# Editing a helical minibinder against a DUF4116 protein

A tyrosine sits in a loop of the DUF4116 domain-containing protein from Dialister micraerophilus, and two helices of a 67-residue minibinder gather around it.

Target sequence: MNELEREENQRIMPNYNEMTKEEALNAVNQYAGAYDQLPKYLKEDKDIALKTVEVDPWKIENMSEQLRNNKKIVMAAVSREGETYKFVGNELKNNQEVINQALQNDSDVKSLLTQEQKKKIPIKIEQQSRGRERILKEKED

Starting binder: MSPKEIAALELLRQIRQGAKEFEEAAGNSKEARRERYEKLDRESDPKYEALTAAFGPSELARFMEAN

This is the structural model for those sequences.
């Protein structure tokens, strides 16, 4: 790492009175649709994309392939809306942690899985959907 | 506070109210939740676009943070 790399890292984004990364994070946190108006450089920023998905998980559908293969972004999406698993990038489609999180949120995600993937579903997750039905105050939990 | 800022605060209030109503109305139906996300975008996108056109993205972000 030398002076030439430092000079290149100091390149200014020239086109306007630039929204900073912190400003973009705040904007998408207050309204996920703000993401759609960000300049391309900020749209590809992983932290901004993560915050966007944390606010509105369905925004993952419109993100780049690189972002849809980012584990933090994908986990944030499927933990909130399991059906967004259908937009997960191919590199993470077989990731067991992603699959388990999506199923924890929405057991219907099982219909999106292959037989091989279904074999790996932990018993705890299978029993979780049954447990929800048993939690009724009148039945003396 | 300028007339521009007063109008901006009302649009921000509407965007924030839509998000709050979404969080309070979240139901069990996947289709209902998906429709509520889509409705929130549909109703709020034009308001956010108007704010961005009026302020520019950086000034708007700072205005939203301050208010």
């Amino acid at each position: 790492m030398n002076e030439l790399e430092r000079e290149e890292n100091q390149r200014i984004m020239p086109n306007y009175n630039e929204m900073t990364k912190e400003e973009a994070l705040n904007a998408v946190n207050q309204y996920a649709g703000a993401y759609d108006q960000l300049p391309k450089y900020l749209k590809e920023d992983k932290d901004i994309a993560l915050k966007t998905v944390e606010v509105d998980p369905w925004k993952i559908e419109n993100m780049s392939e690189q972002l849809r293969n980012n584990k933090k972004i994908v986990m944030a999406a499927v933990s909130r809306e399991g059906e967004t698993y259908k937009f997960v990038g191919n590199e993470l489609k077989n990731n067991q942690e992603v699959i388990n999180q999506a199923l924890q949120n929405d057991s219907d995600v099982k219909s999106l899985l292959t037989q091989e993937q279904k074999k790996k579903i932990p018993i705890k997750i299978e029993q979780q959907s049954r447990g929800r039905e048993r939690i009724l105050k009148e039945k003396e939990d | 506070m300028s007339p521009k800022e007063i109008a901006a605060l009302e649009l921000l209030r509407q965007i924030r109210q839509g998000a709050k109503e979404f969080e309070e109305a979240a139901g069990n139906s996947k289709e209902a939740r998906r429709e509520r996300y889509e409705k929130l975008d549909r109703e709020s996108d034009p308001k956010y676009e108007a704010l961005t056109a009026a302020f520019g993205p950086s000034e708007l972000a700072r205005f939203m943070e301050a208010n």

All structures and binding effects described here are predicted by computer, and none is measured experimentally.

That tyrosine, target Tyr31, meets binder Ile15 from helix 1 and Asp41, Ser44, Asp45 and Tyr48 from helix 2. Helix 2 also runs past target Trp58 and several acidic residues, while helix 3 lies against target Met19 and Glu23. Each round edits the running best, initially the starting binder.

## Round 1: Arg34Thr

Arg34Thr is predicted to be very harmful. In helix 2, the arginine rests against target Trp58 and forms a salt bridge with Glu61, despite the nearby positive Lys86. Threonine is probably too short to replace these contacts, and the variant has no reliable pose.

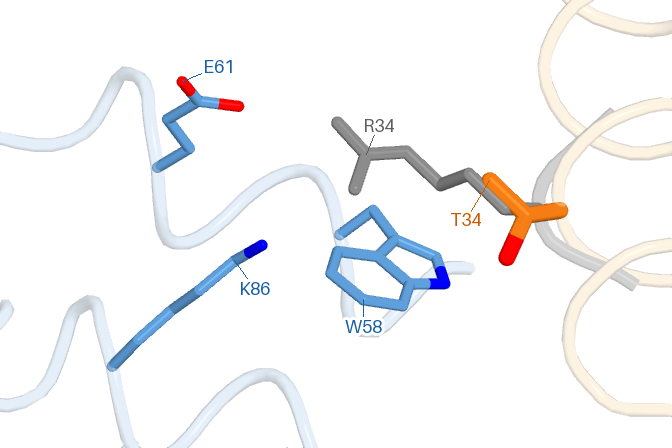
Arg34Thr laid onto the earlier pose, with the old side chain gray, the new one orange, and target Trp58, Glu61 and Lys86 blue. Each close-up shows one of several predicted models, with close polar atoms joined by dashes; the description keeps to bonds found in a majority of the models.

## Round 2: Arg34Phe and Glu49Met

With Arg34Phe and Glu49Met, the binder is predicted to bind far more weakly. It cannot be placed with confidence. Binder Glu49 only grazes target Gln37, so losing the arginine beside target Trp58 is the likelier cause. The starting binder remains the running best.

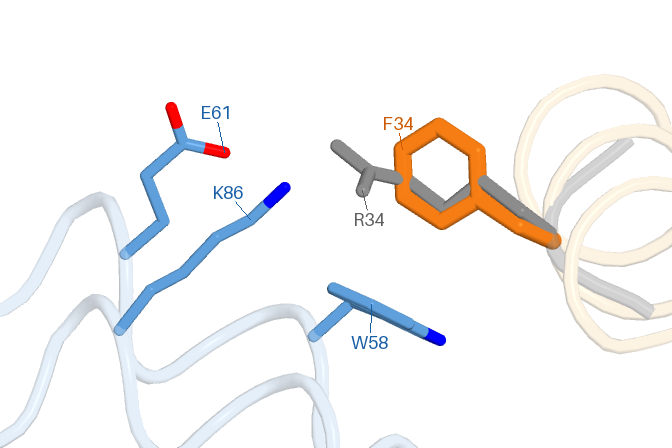
Arg34Phe overlaid on the earlier pose, beside target Trp58, Glu61 and Lys86.

## Round 3: Glu49Gln

Glu49Gln is predicted to be helpful and is carried forward. Both side chains merely brush target Gln37 from helix 2, so contacts do not explain the gain. Shedding a negative charge may suit this acid-rich site.

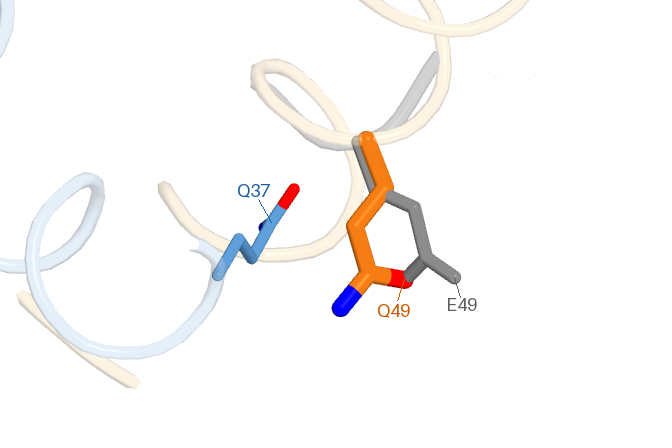
Glu49Gln near target Gln37, with the old binder laid onto the new pose.

## Round 4: Ala54Met and Pro57Lys

Together, Ala54Met and Pro57Lys are predicted to be harmful, and both are dropped. Methionine loses the alanine's contact with target Leu4. In helix 3, lysine keeps target Met19 and hydrogen-bonds to the Gln37 backbone, but gives up Asn15 and Tyr16. Compact proline may fit that target loop better.

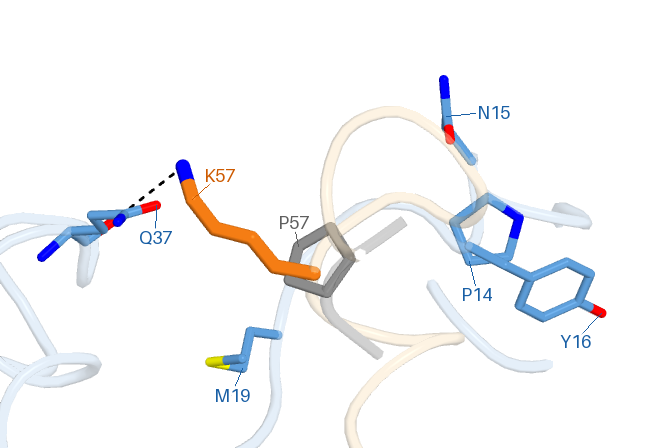
Pro57Lys among target Asn15, Tyr16, Met19 and Gln37.

## Round 5: Pro3Glu

Pro3Glu is predicted to be harmless, but brings no gain and is not kept. Neither residue makes lasting contact with the target from the start of helix 1.

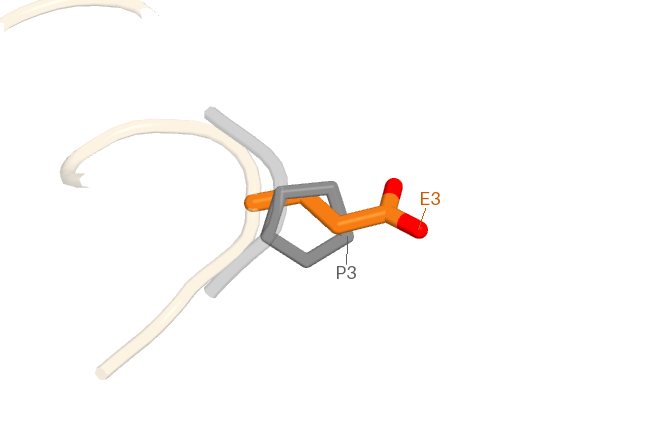
Pro3Glu, with no target residue close enough to draw.

## Round 6: Ile15Val

The Ile15Val variant is predicted to bind more tightly and becomes the running best. Valine, one carbon smaller, still touches target Tyr31. Binder Gln49 and Glu65 now settle against target Gln37 and Asn26, respectively, while packing against target Glu81 and hydrogen bonds to Met19 and Asn26 disappear. The smaller side chain may let the helices seat differently.

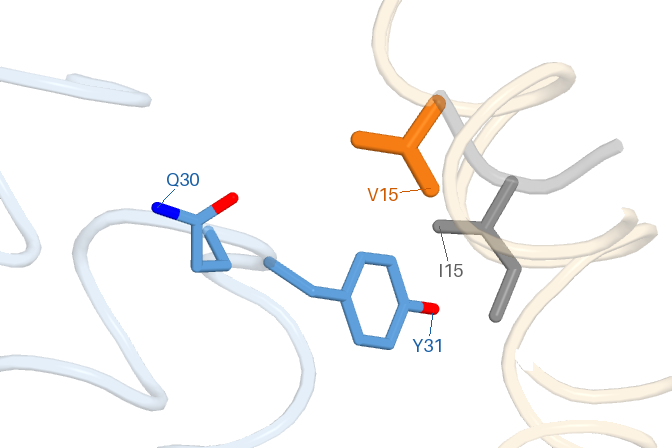
Ile15Val beside target Gln30 and Tyr31.

## Round 7: Lys4Arg and Leu11Phe

Pairing Lys4Arg with Leu11Phe is predicted to be helpful, and both helix 1 edits are kept. Position 4 has no stable target contact either way, whereas phenylalanine reaches target Tyr31, which leucine does not. Binder Ser58 also regains its hydrogen bond to the target Met19 backbone. Aromatic packing is a plausible explanation, though neither edit is tested alone.

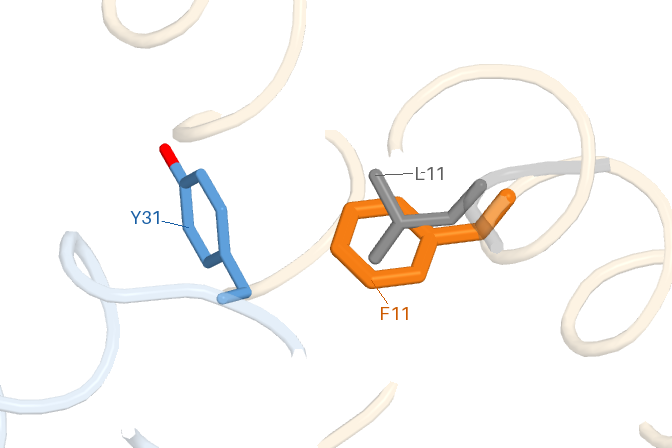
Leu11Phe beside target Tyr31.

## Round 8: Arg16Ser and Leu51Phe

Much weaker binding is predicted for Arg16Ser with Leu51Phe, and neither is kept. In the running best, Arg16 hydrogen-bonds to target Gln30 and Leu51 lies against target Leu4. The variant finds no dependable pose, perhaps because serine lacks reach or phenylalanine crowds its neighbor.

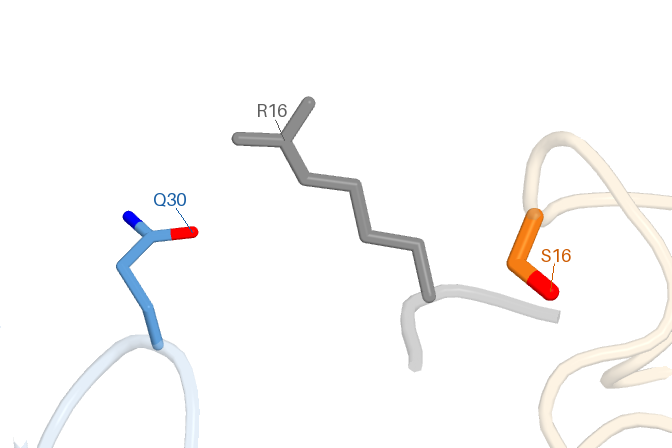
Arg16Ser overlaid on the earlier pose, near target Gln30.

## Round 9: Phe11Trp

Phe11Trp is predicted to be very harmful, so phenylalanine stays. Its ring lies against target Tyr31, while the tryptophan variant has no convincing placement. The larger indole probably does not fit, suggesting that size matters here as well as aromatic character.

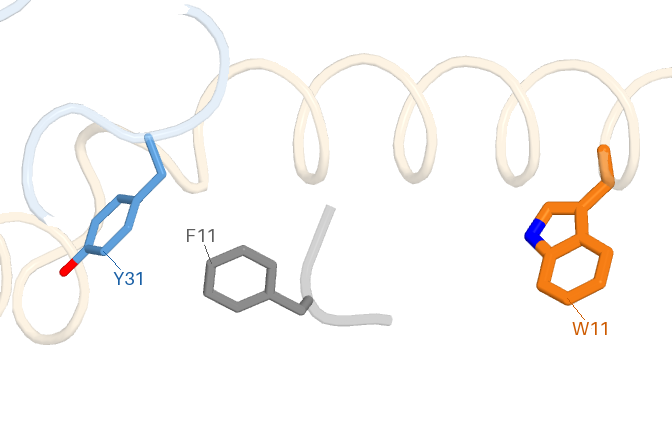
Phe11Trp overlaid on the earlier pose, beside target Tyr31.

## Round 10: Pro3Glu

Tried on the current running best, Pro3Glu is again predicted to be harmless. Unlike proline, glutamate skims target Asn2 and Glu3, apparently too lightly to matter, and it is left out.

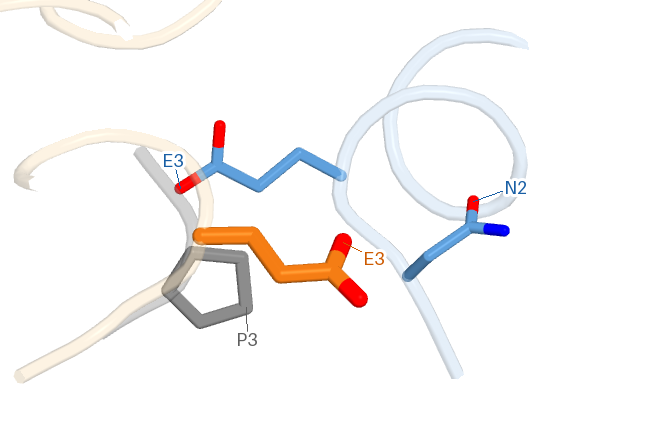
Pro3Glu near target Asn2 and Glu3.

## Round 11: Ala54Val

Ala54Val leaves predicted binding about the same and is not adopted. The helix 2 alanine now only grazes target Leu4 and Glu7, and valine holds no contact, so there seems little to lose.

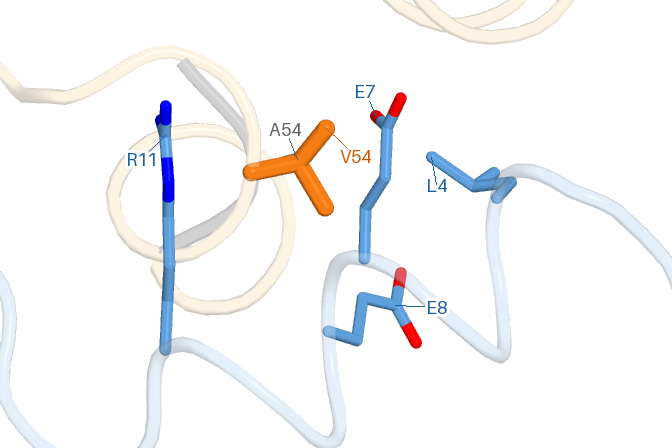
Ala54Val near target Leu4, Glu7, Glu8 and Arg11.

## Round 12: Ser44Phe

Ser44Phe is predicted to be harmless, without a gain, so serine remains. Both residues touch target Tyr31 from helix 2. This side of the tyrosine appears to have room for a ring without rewarding one.

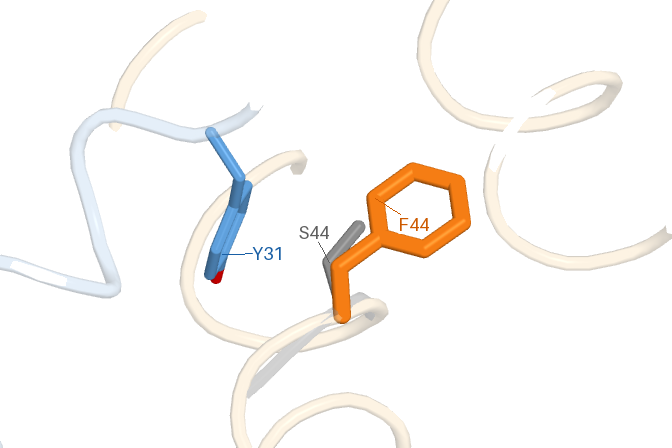
Ser44Phe beside target Tyr31.

## Round 13: Gln49Asn and Ala53Ile

Gln49Asn with Ala53Ile is predicted to make little difference, and neither is retained. The shorter asparagine loosens contact with target Gln37, while isoleucine meets target Pro14 in place of Ile12. These helix 2 changes may be individually minor or may cancel.

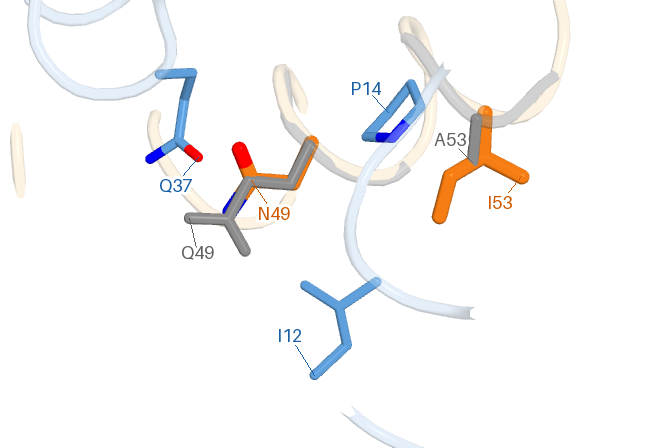
Ala53Ile and Gln49Asn with target Ile12, Pro14 and Gln37.

## Round 14: Arg34Gln and Asp41Thr

The binder carrying Arg34Gln and Asp41Thr is predicted to bind more weakly and is set aside. Glutamine preserves packing against target Trp58, but threonine loses the aspartate's salt bridge to target Lys59. The edits also remove like-charge pairings with target Lys86 and Asp56, a relief that apparently fails to offset the losses.

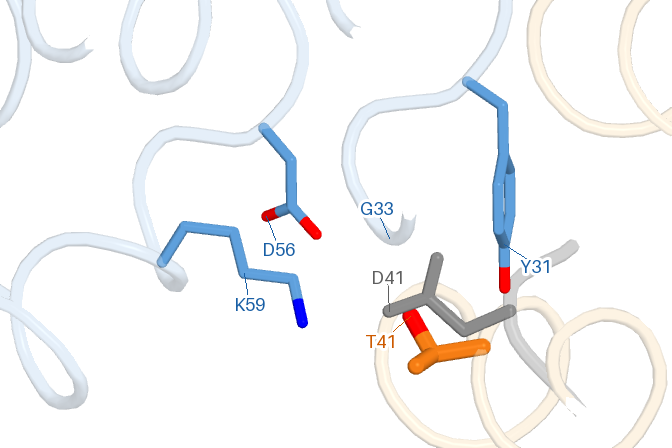
Asp41Thr among target Tyr31, Gly33, Asp56 and Lys59.

## Round 15: Phe11Leu and Leu40Glu

Combining Phe11Leu with Leu40Glu is predicted to be very harmful, and both are discarded. Binder Phe11 rests on target Tyr31 and Leu40 brushes it, but neither replacement holds a target contact. This fits a role for the phenylalanine ring, although a charge at position 40 could also disturb the binder's own packing.

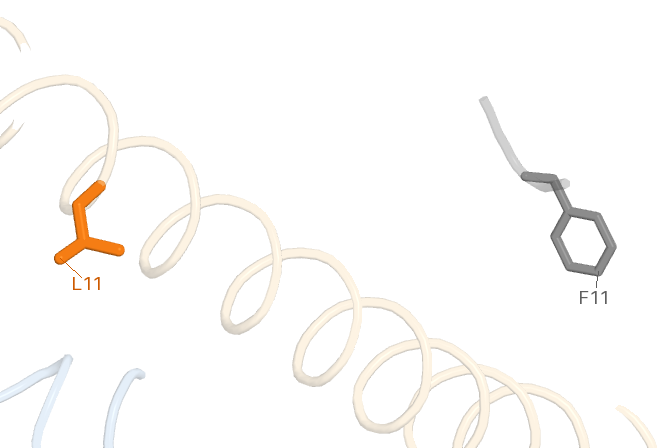
Phe11Leu with the old binder laid onto the new pose and no target residue close enough to draw.

## Round 16: Leu12Met and Ser58Asp

Leu12Met plus Ser58Asp is predicted to weaken binding greatly, leaving the running best unchanged. Binder Leu12 hardly meets target Gln30, but Ser58 hydrogen-bonds to target Glu23 and the Met19 backbone. Aspartate lacks serine's hydroxyl donor and could repel that glutamate, though the variant gives no trustworthy pose to check.

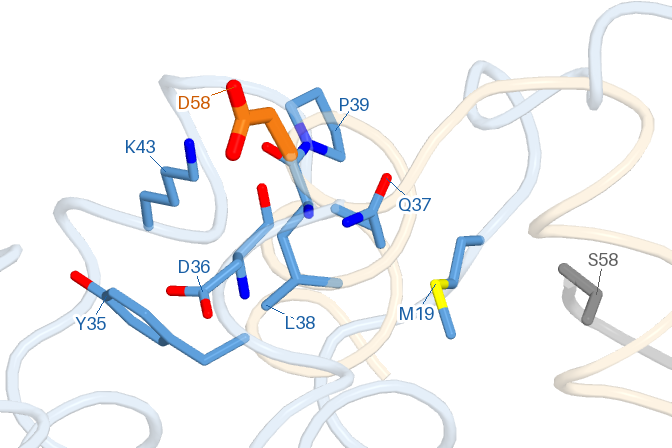
Ser58Asp laid onto the earlier pose, with target residues including Met19, Asp36 and Gln37.

## Round 17: Arg33Ser and Asp45Asn

Arg33Ser and Asp45Asn are together predicted to be harmless, but are not carried forward. Serine replaces a salt bridge to target Glu81 with a hydrogen bond. Asparagine removes a like charge near target Asp36, but keeps only the backbone hydrogen bond to Tyr31. Gains and losses along helix 2 may balance.

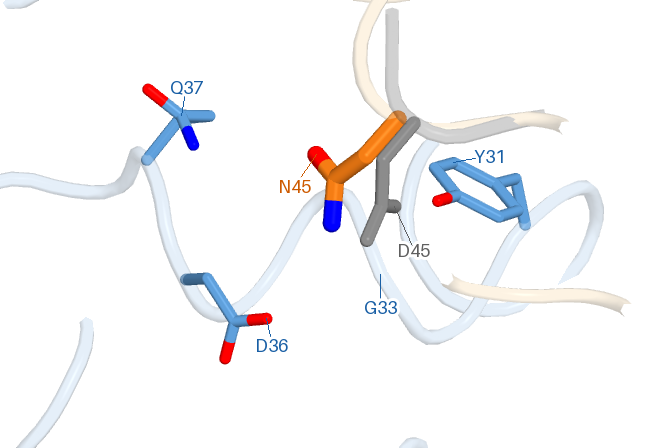
Asp45Asn among target Tyr31, Gly33, Asp36 and Gln37.

## Round 18: Leu12Phe and Ala50Ser

Leu12Phe with Ala50Ser is predicted to be harmful, and the pair is dropped. Phenylalanine presses against target Gln30, but binder Arg16 loses its hydrogen bond there. The polar serine also gives up alanine's contact with target Leu4. Either loss could outweigh the new packing.

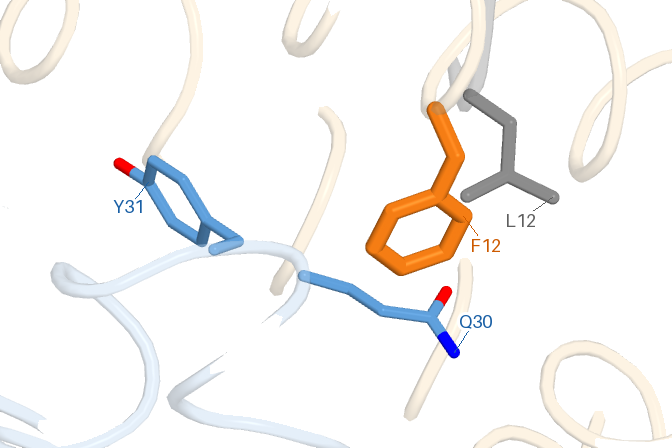
Leu12Phe beside target Gln30 and Tyr31.

## Round 19: Pro3Asp and Ala50Gly

With Pro3Asp and Ala50Gly, the binder is predicted to bind much more weakly, and neither edit is kept. No reliable pose emerges. Binder Pro3 lacks stable target contacts and tolerates glutamate, so suspicion falls on glycine, which removes the methyl group facing target Leu4 and may destabilize helix 2.

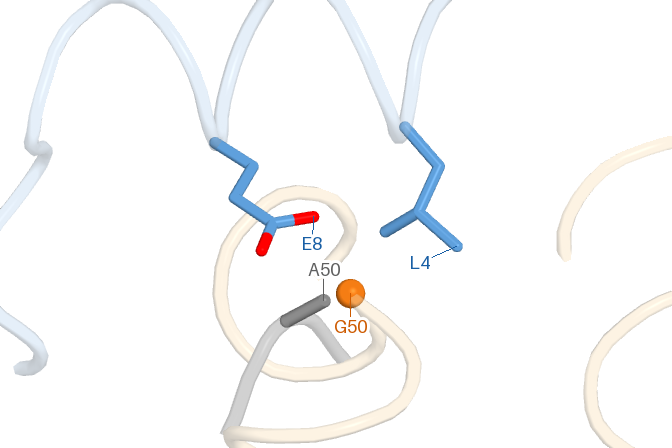
Ala50Gly overlaid on the earlier pose, near target Leu4 and Glu8.

## What this target wants from a binder

The overall best design is: MSPREIAALEFLRQVRQGAKEFEEAAGNSKEARRERYEKLDRESDPKYQALTAAFGPSELARFMEAN

It carries Lys4Arg, Leu11Phe, Ile15Val and Glu49Gln, and is predicted to bind far more tightly than the starting binder, with a confidently modelled interface.

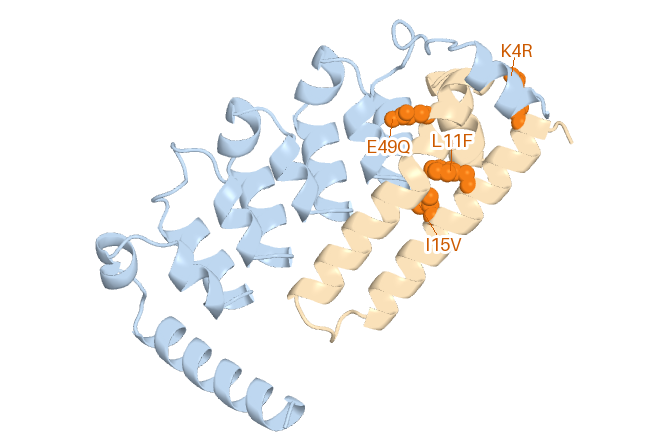
The final complex, with the target pale blue, the binder pale orange and side chains that differ from the start as orange spheres.

The predictions favor carefully sized nonpolar side chains around target Tyr31: phenylalanine at binder position 11 and valine at 15, alongside the unedited Tyr48. In helix 2, they favor a long arginine at 34 against target Trp58 and neutral glutamine over glutamate at 49.

Paired edits give less direct support for an acid at 41 facing target Lys59, alanine at 50 and leucine at 51 against target Leu4, and arginine at 16 reaching target Gln30. In helix 3, they point to compact proline at 57 and hydrogen-bonding serine at 58. Binder positions 3, 33, 44, 45 and 53 appear more forgiving.

The predictions argue most directly against tryptophan at 11 and threonine at 34. More tentatively, they disfavor new acids at 40 or 58, and serine or glycine at 50.